A glutamate stood on a helix of our target, with an aspartate one turn away and a stretch of greasy surface just beyond. The target was pyrin domain-containing protein 1 from the Crotalinae, the pit vipers, or possibly one domain of it.

Here is the target sequence: MSVSVRDYIGKVLRDLTDDEFRRFKANLRDYQVGPGYENIPRGQLQNADALTVSDLLISYYCEDYAMEVASAVLMASNCMPQAQMLLGR

We began with this 63-residue helical minibinder: PSAEELAEFLERARERARRKLERIAEEAERNGESEEEFREKVAEVLSRFVSFVSFVLRNFLAA

Folding the sequences together gives this model.
């Protein structure tokens, strides 16, 4: 039985402290995504919980790119262990 | 993060990108893809990698 990318990202984000998660959402807003992609609007992130943010990441970027974006943003949010785990999966 | 942690993180990202390029090349040869299709896939991987590195480095240097 394997864990979906959505559930994996969601679990990682849920285990962050409130301060870490707040920083994650702020830094996600500022990530410079590649051509053909768009940033998730701030209004959608403002009150989103961990699973909602995971859904948004996958909806906007698909599974593979969502992992890359999330890992970079985790690094920027002082969450390097989690960033390394995502990038290495 | 320390500079050593950052270097390791970026090396992991580089290796991830390298593996994707390898898979793209193998699929293109197997499927007889046009040069344009192949170039587009490679360009996407490279642009995403550049964006990743740029963000990571800017964040590190701002700290």
């Amino acid at each position: 039985m394997s864990v979906s990318v959505r559930d994996y990202i969601g679990k990682v984000l849920r285990d962050l402290t409130d301060d870490e998660f707040r920083r994650f959402k702020a830094n996600l807003r500022d990530y410079q995504v590649g051509p053909g992609y768009e940033n998730i609007p701030r209004g959608q992130l403002q009150n989103a919980d961990a699973l909602t943010v995971s859904d948004l990441l996958i909806s906007y970027y698909c599974e593979d790119y969502a992992m890359e974006v999330a890992s970079a943003v985790l690094m920027a949010s002082n969450c390097m262990p989690q960033a390394q785990m995502l990038l290495g999966r | 993060p320390s500079a050593e942690e950052l270097a390791e993180f970026l090396e992991r990202a580089r290796e991830r990108a390298r593996r994707k390029l390898e898979r793209i090349a193998e699929e293109a040869e197997r499927n007889g893809e046009s040069e344009e299709e192949f170039r587009e896939k490679v360009a996407e991987v490279l642009s995403r990698f550049v964006s990743f590195v740029s963000f990571v480095l800017r964040n590190f240097l701002a700290a």

Every structure here was computed, and every verdict on binding came from a prediction about the interface, with nothing measured.

That glutamate was the target's Glu68. Together with Asp64, it formed salt bridges to the binder's Arg16 and Lys20 on helix 1, and Arg48 on helix 2. The binder's Phe9, Phe52 and Phe55 covered the adjoining surface. At each step, a script mutated the best design so far, the incumbent, and the result was compared with it.

According to the structural model, the opening pair, p.Pro1Tyr and p.Arg48Met, greatly decreased binding. The binder's new terminal tyrosine reached the target's Met75 as well as Met80. But Met48, lying against the target's Tyr37 and Tyr65, had no charge to offer Asp64 and Glu68, and the lost salt bridges were the likelier cause.

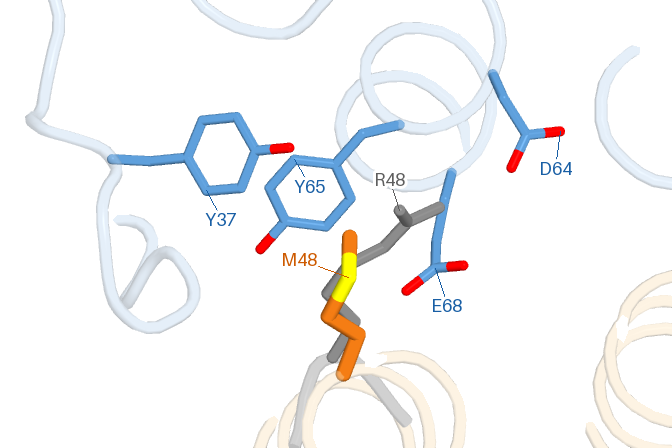
The p.Arg48Met mutation near target Tyr37, Asp64, Tyr65 and Glu68, with the old side chain gray, the new one orange and target residues blue. Each close-up shows one of several predicted models, with close polar atoms joined by dashes; the text goes by what most predictions agree on, which may be fewer bonds.

Should p.Ala13Ile and p.Arg48Leu be made, the prediction ran, recognition of the target would deteriorate sharply. Ile13, on helix 1, only grazed the target's Leu87, as alanine had. Leu48 touched the same tyrosines as methionine and forfeited the same salt bridges, while the binder's Arg16 also lost its bridge to Asp64.

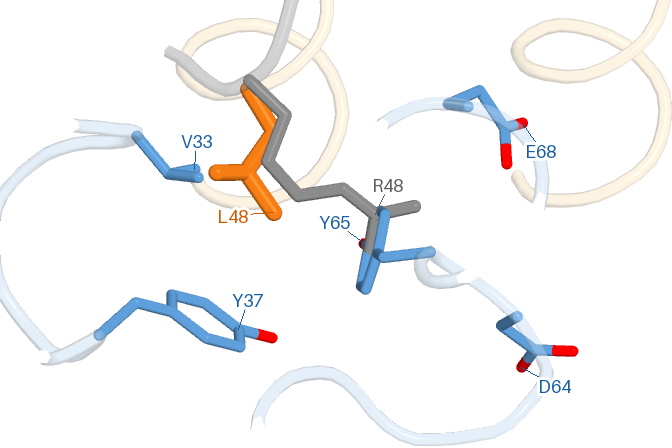
The p.Arg48Leu mutation with target Val33, Tyr37, Asp64, Tyr65 and Glu68.

If p.Ala13Trp and p.Arg48His were made, binding was likely to be far poorer. Trp13 did reach the target's Glu68 and Leu87, but histidine, shorter than arginine and mostly neutral, did not restore the salt bridges. Every replacement of Arg48 had a partner mutation, yet the shared outcome suggested that its charge mattered. The starting design remained the incumbent.

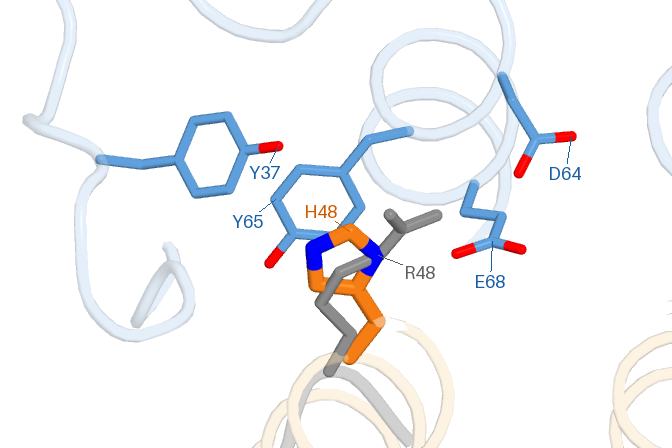
The p.Arg48His mutation with target Tyr37, Asp64, Tyr65 and Glu68.

The model had p.Leu6Ile and p.Phe9Leu, both on helix 1, decreasing binding. Ile6 added the target's Met80 to its contact with Met75. The binder's Phe9 had spanned a patch from Ser71 to Leu87, and leucine fell short of Ser71 and Ala72. A new backbone hydrogen bond to Gln84 apparently could not make up for the ring.

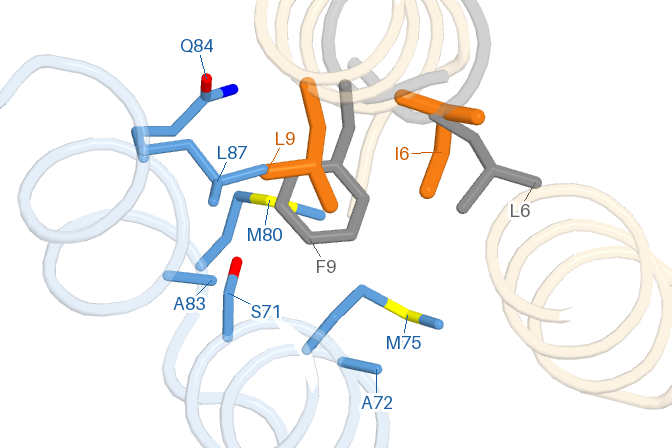
The p.Phe9Leu and p.Leu6Ile mutations with target Ser71, Ala72, Met75, Met80, Ala83, Gln84 and Leu87.

With p.Phe9Met and p.Lys20Leu, predicted recognition deteriorated greatly. Flexible Met9 covered much of the patch but missed the target's Ala72 and Gln84. Leu20 merely brushed Asp64, where lysine had paired with both acids. Packing and charge had suffered together, so the blame could not be divided.

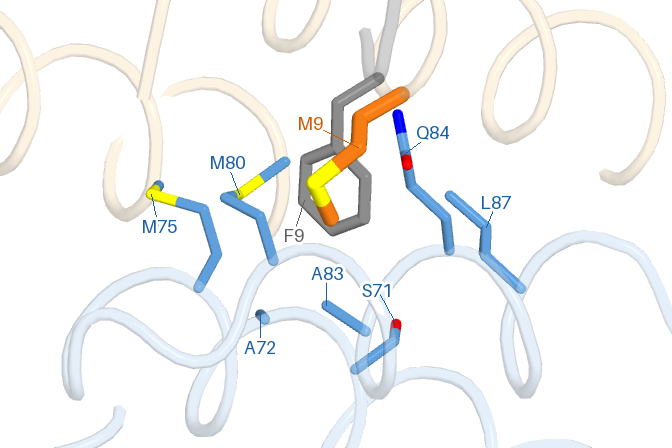
The p.Phe9Met mutation with target Ser71, Ala72, Met75, Met80, Ala83, Gln84 and Leu87.

Given p.Pro1Asn and p.Glu8Arg, binding was likely to be comparable. The binder's terminus let go of the target's Met80, and position 8 only skimmed Gln84 with either charge. Both positions seemed peripheral, and the incumbent stayed.

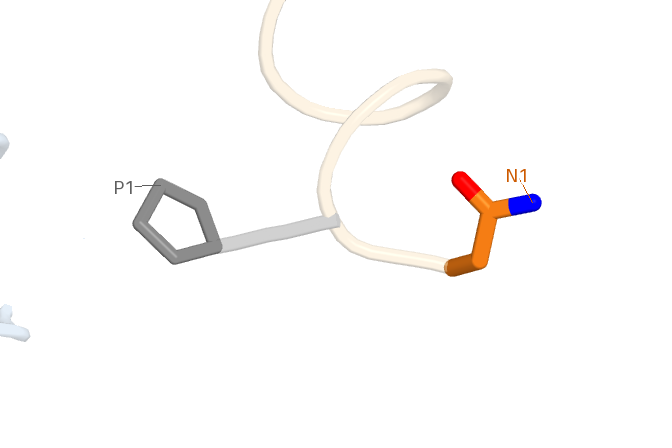
The p.Pro1Asn mutation, with the old binder laid onto the new pose and no target residue close enough to draw.

In the structural model, p.Glu8Tyr with p.Val56Gln greatly decreased binding. Tyr8 settled against the target's Gln84, and Gln56, on helix 2, kept valine's contact with Met75 while hydrogen-bonding to the Ala72 backbone. However, the binder's Phe9 lost Met80 and Gln84. Perhaps that disturbance, or a polar amide in greasy surroundings, outweighed the new contacts.

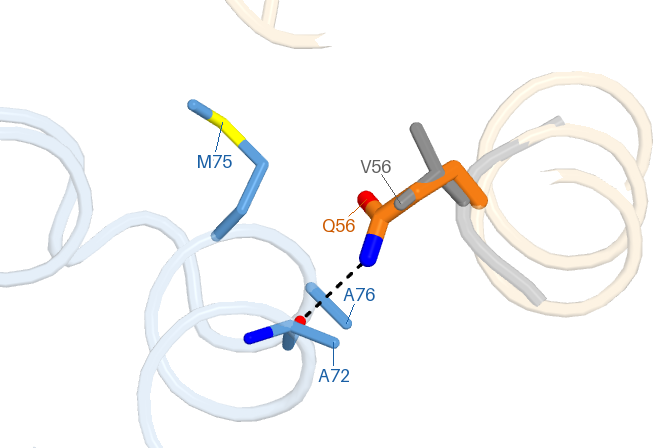
The p.Val56Gln mutation with target Ala72, Met75 and Ala76.

Should p.Ala13Tyr and p.Ser51Asn be made, recognition was expected to improve. Tyr13 rested against the target's Glu68 and Leu87, which alanine had been too small to cover. On helix 2, serine had hovered by the target's loop from Tyr31 to Gly34, whereas Asn51 hydrogen-bonded to the Gln32 backbone. The binder's Arg48 also gained a hydrogen bond to Tyr37. Either mutation might have helped, and both entered the new incumbent.

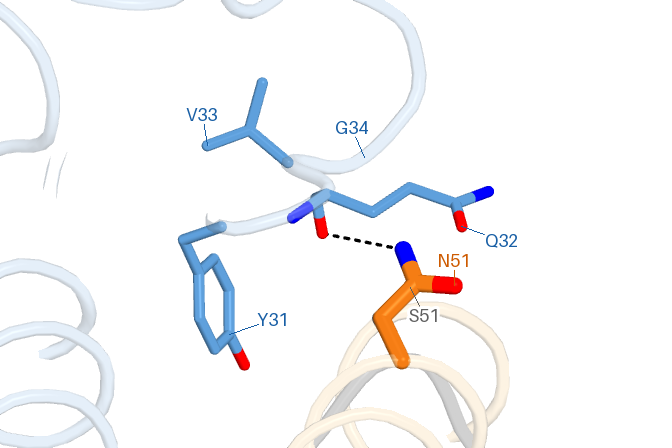
The p.Ser51Asn mutation with target Tyr31, Gln32, Val33 and Gly34.

If p.Leu6Lys and p.Asn51Ala followed, binding was likely to be poorer. The binder's Leu6 was by now hardly engaged, and lysine found no lasting partner. Ala51 could not hydrogen-bond to the target's Gln32, and the neighboring Phe52 lost its backbone bond to Tyr31, suggesting a looser hold on the loop.

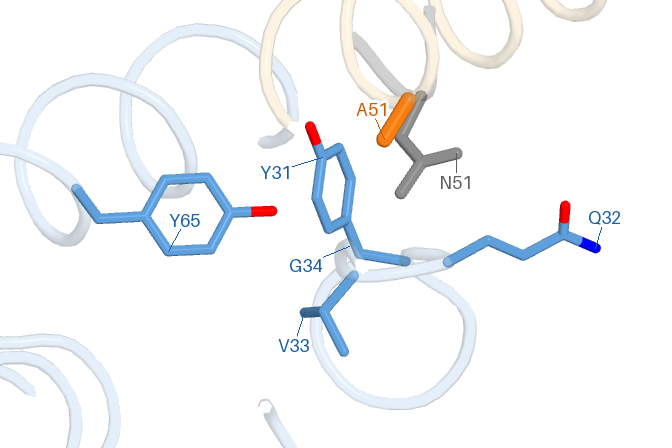
The p.Asn51Ala mutation with target Tyr31, Gln32, Val33, Gly34 and Tyr65.

According to the model, p.Arg16His and p.Asn51Ile decreased binding. His16 hydrogen-bonded to the target's Glu68 but gave up arginine's salt bridges. Ile51 leaned on Tyr31, and the bonds to the Gln32 and Tyr31 backbones vanished again. Either loss could have been responsible, and the incumbent stood.

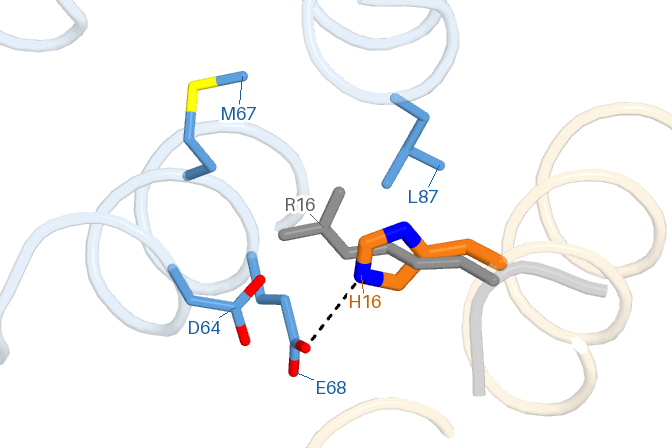
The p.Arg16His mutation with target Asp64, Met67, Glu68 and Leu87.

With p.Phe9Tyr and p.Phe55Gln, recognition was forecast to deteriorate. Tyr9 largely preserved the packing and added hydrogen bonding to the target's Ser71. The binder's Phe55, though, had stretched from Asp30 and Tyr31 to Ala72, Val73 and Ala76. Gln55 retreated to Tyr31 and Gln32, and leaving those nonpolar helix residues was the more plausible cost.

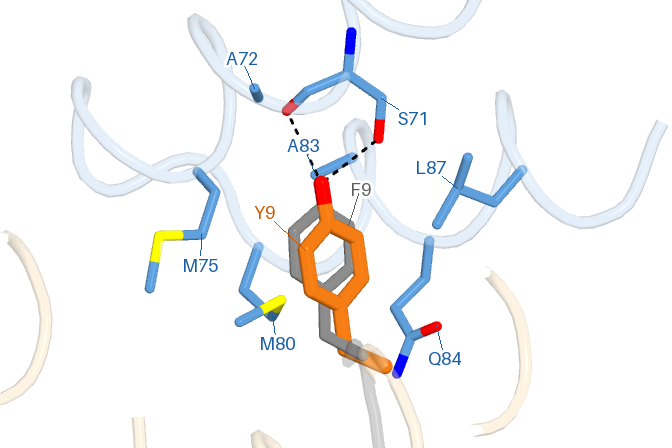
The p.Phe9Tyr mutation with target Ser71, Ala72, Met75, Met80, Ala83, Gln84 and Leu87.

If p.Arg12Met and p.Asn59Lys were made, binding was likely to be better. On helix 1, Met12 traded arginine's hydrogen bond to the target's Gln84 for packing against it, and stayed on Leu87. Near the end of helix 2, Lys59 kept asparagine's contact with Ala76, while its longer, charged side chain formed a salt bridge with Asp30 and a hydrogen bond with Asn27. The binder's Tyr13 also hydrogen-bonded to Glu68. The new bridge was an appealing explanation, though never isolated, and both mutations joined the incumbent.

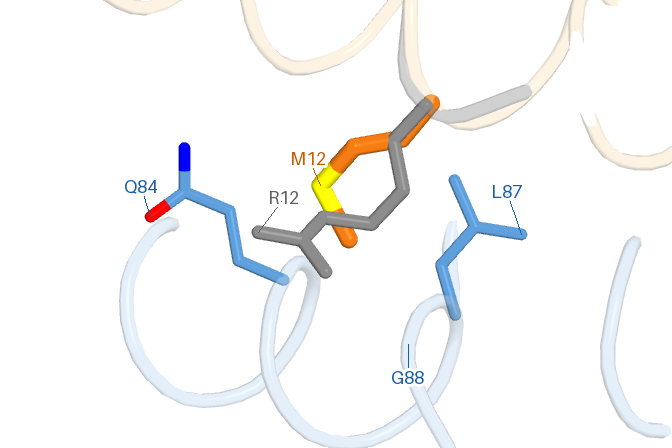
The p.Arg12Met mutation with target Gln84, Leu87 and Gly88.

The structural model indicated that p.Ser47Thr and p.Asn51Asp decreased binding. Thr47, like serine, scarcely met the target's Gly34 and Pro35. Asp51 shifted from Gln32 to Val33 and the Gly34 backbone. Asparagine's amide can donate a hydrogen bond, which charged aspartate, like alanine and isoleucine side chains, cannot, and that may explain why none held Gln32.

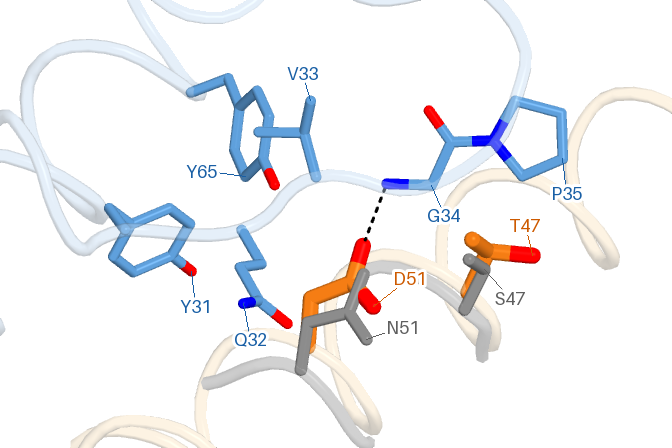
The p.Asn51Asp and p.Ser47Thr mutations with target Tyr31, Gln32, Val33, Gly34, Pro35 and Tyr65.

Should p.Arg16Gln and p.Phe55Leu be made, predicted recognition would deteriorate. Neutral Gln16 left the target's acidic pair and hydrogen-bonded to the Leu87 backbone. Leu55 retained Tyr31, Ala72 and Ala76 and picked up Met75, but missed Asp30 and Val73. Lost charge and shorter reach could each have contributed.

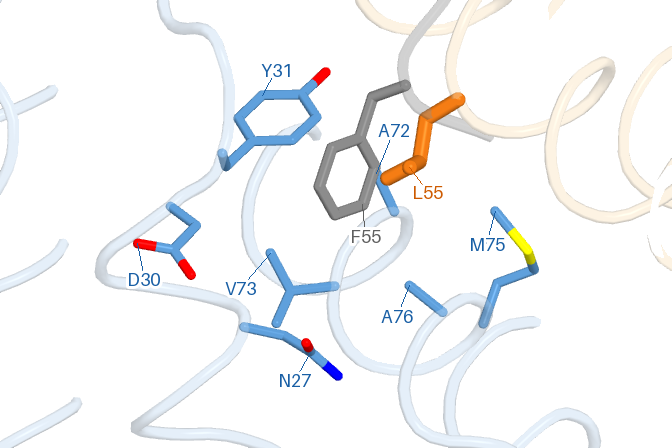
The p.Phe55Leu mutation with target Asn27, Asp30, Tyr31, Ala72, Val73, Met75 and Ala76.

With p.Arg16Phe and p.Phe55Val in place, binding was likely to be far poorer. Phe16 lay against the target's Met67, Glu68 and Leu87, putting a nonpolar ring where a positive charge had met the acids. Little Val55 reached only Tyr31 and Gln32, losing touch with the helix around Ala72.

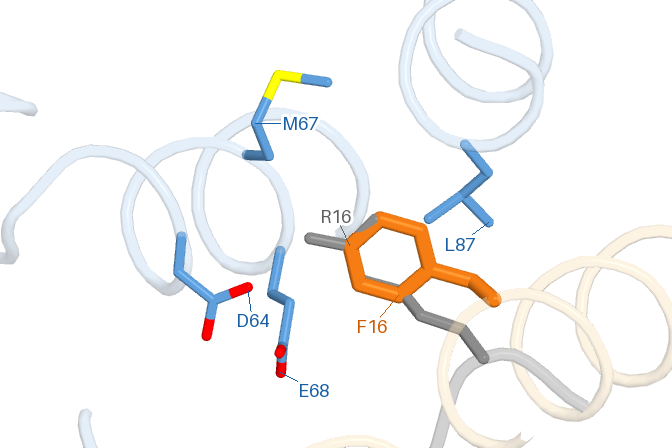
The p.Arg16Phe mutation with target Asp64, Met67, Glu68 and Leu87.

By the model's account, p.Phe55Val and p.Arg58Ala decreased binding. Val55 withdrew as before, and Ala58 made no stable contact. Since the binder's Arg58 had only brushed the target's Asp30, the missing ring was the stronger suspect. The milder decline with Arg16 intact also hinted that replacing it had hurt in the previous step.

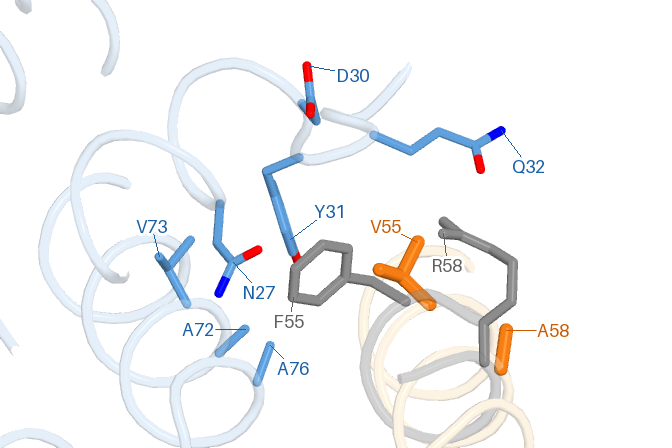
The p.Phe55Val and p.Arg58Ala mutations with target Asn27, Asp30, Tyr31, Gln32, Ala72, Val73 and Ala76.

The best design overall therefore carried p.Arg12Met, p.Ala13Tyr, p.Ser51Asn and p.Asn59Lys. It was predicted to bind far better than the start, with a confidently modelled interface.

Its sequence was: PSAEELAEFLEMYRERARRKLERIAEEAERNGESEEEFREKVAEVLSRFVNFVSFVLRKFLAA

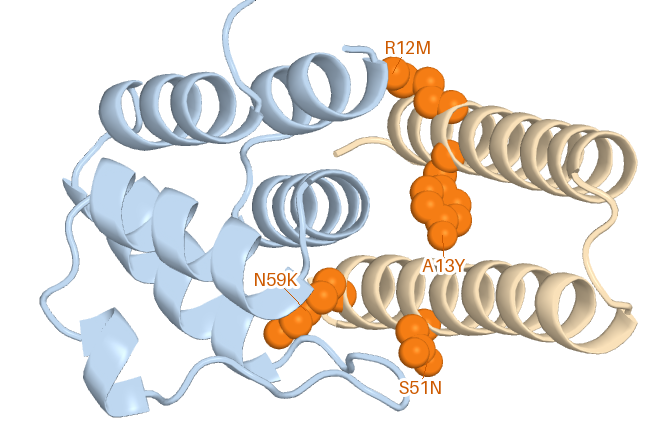
The whole final complex, with the target pale blue, the binder pale orange and side chains that differ from the start as orange spheres.

So what did this target want? Bearing in mind that mutations always came in pairs, the predictions favored long, positive side chains facing its acids: the binder's Arg16, Lys20 and Arg48 around Asp64 and Glu68, and Lys59 at Asp30. They favored aromatic rings between those charged sites, with the binder's Phe9 spanning the patch around Met75, Met80 and Leu87, Phe55 linking Tyr31 to Ala72, Val73 and Ala76, and Phe52, never varied, over Glu68 and Ala72. The binder's Tyr13 and Met12 suited the edge at Leu87, Val56 suited Met75, and Asn51 supplied an amide for the Gln32 backbone.

The predictions argued against neutralizing those positive residues, shrinking the rings at binder positions 9 and 55, making position 56 polar, or giving up the amide at 51. Extra contacts elsewhere did not rescue designs that had made those sacrifices.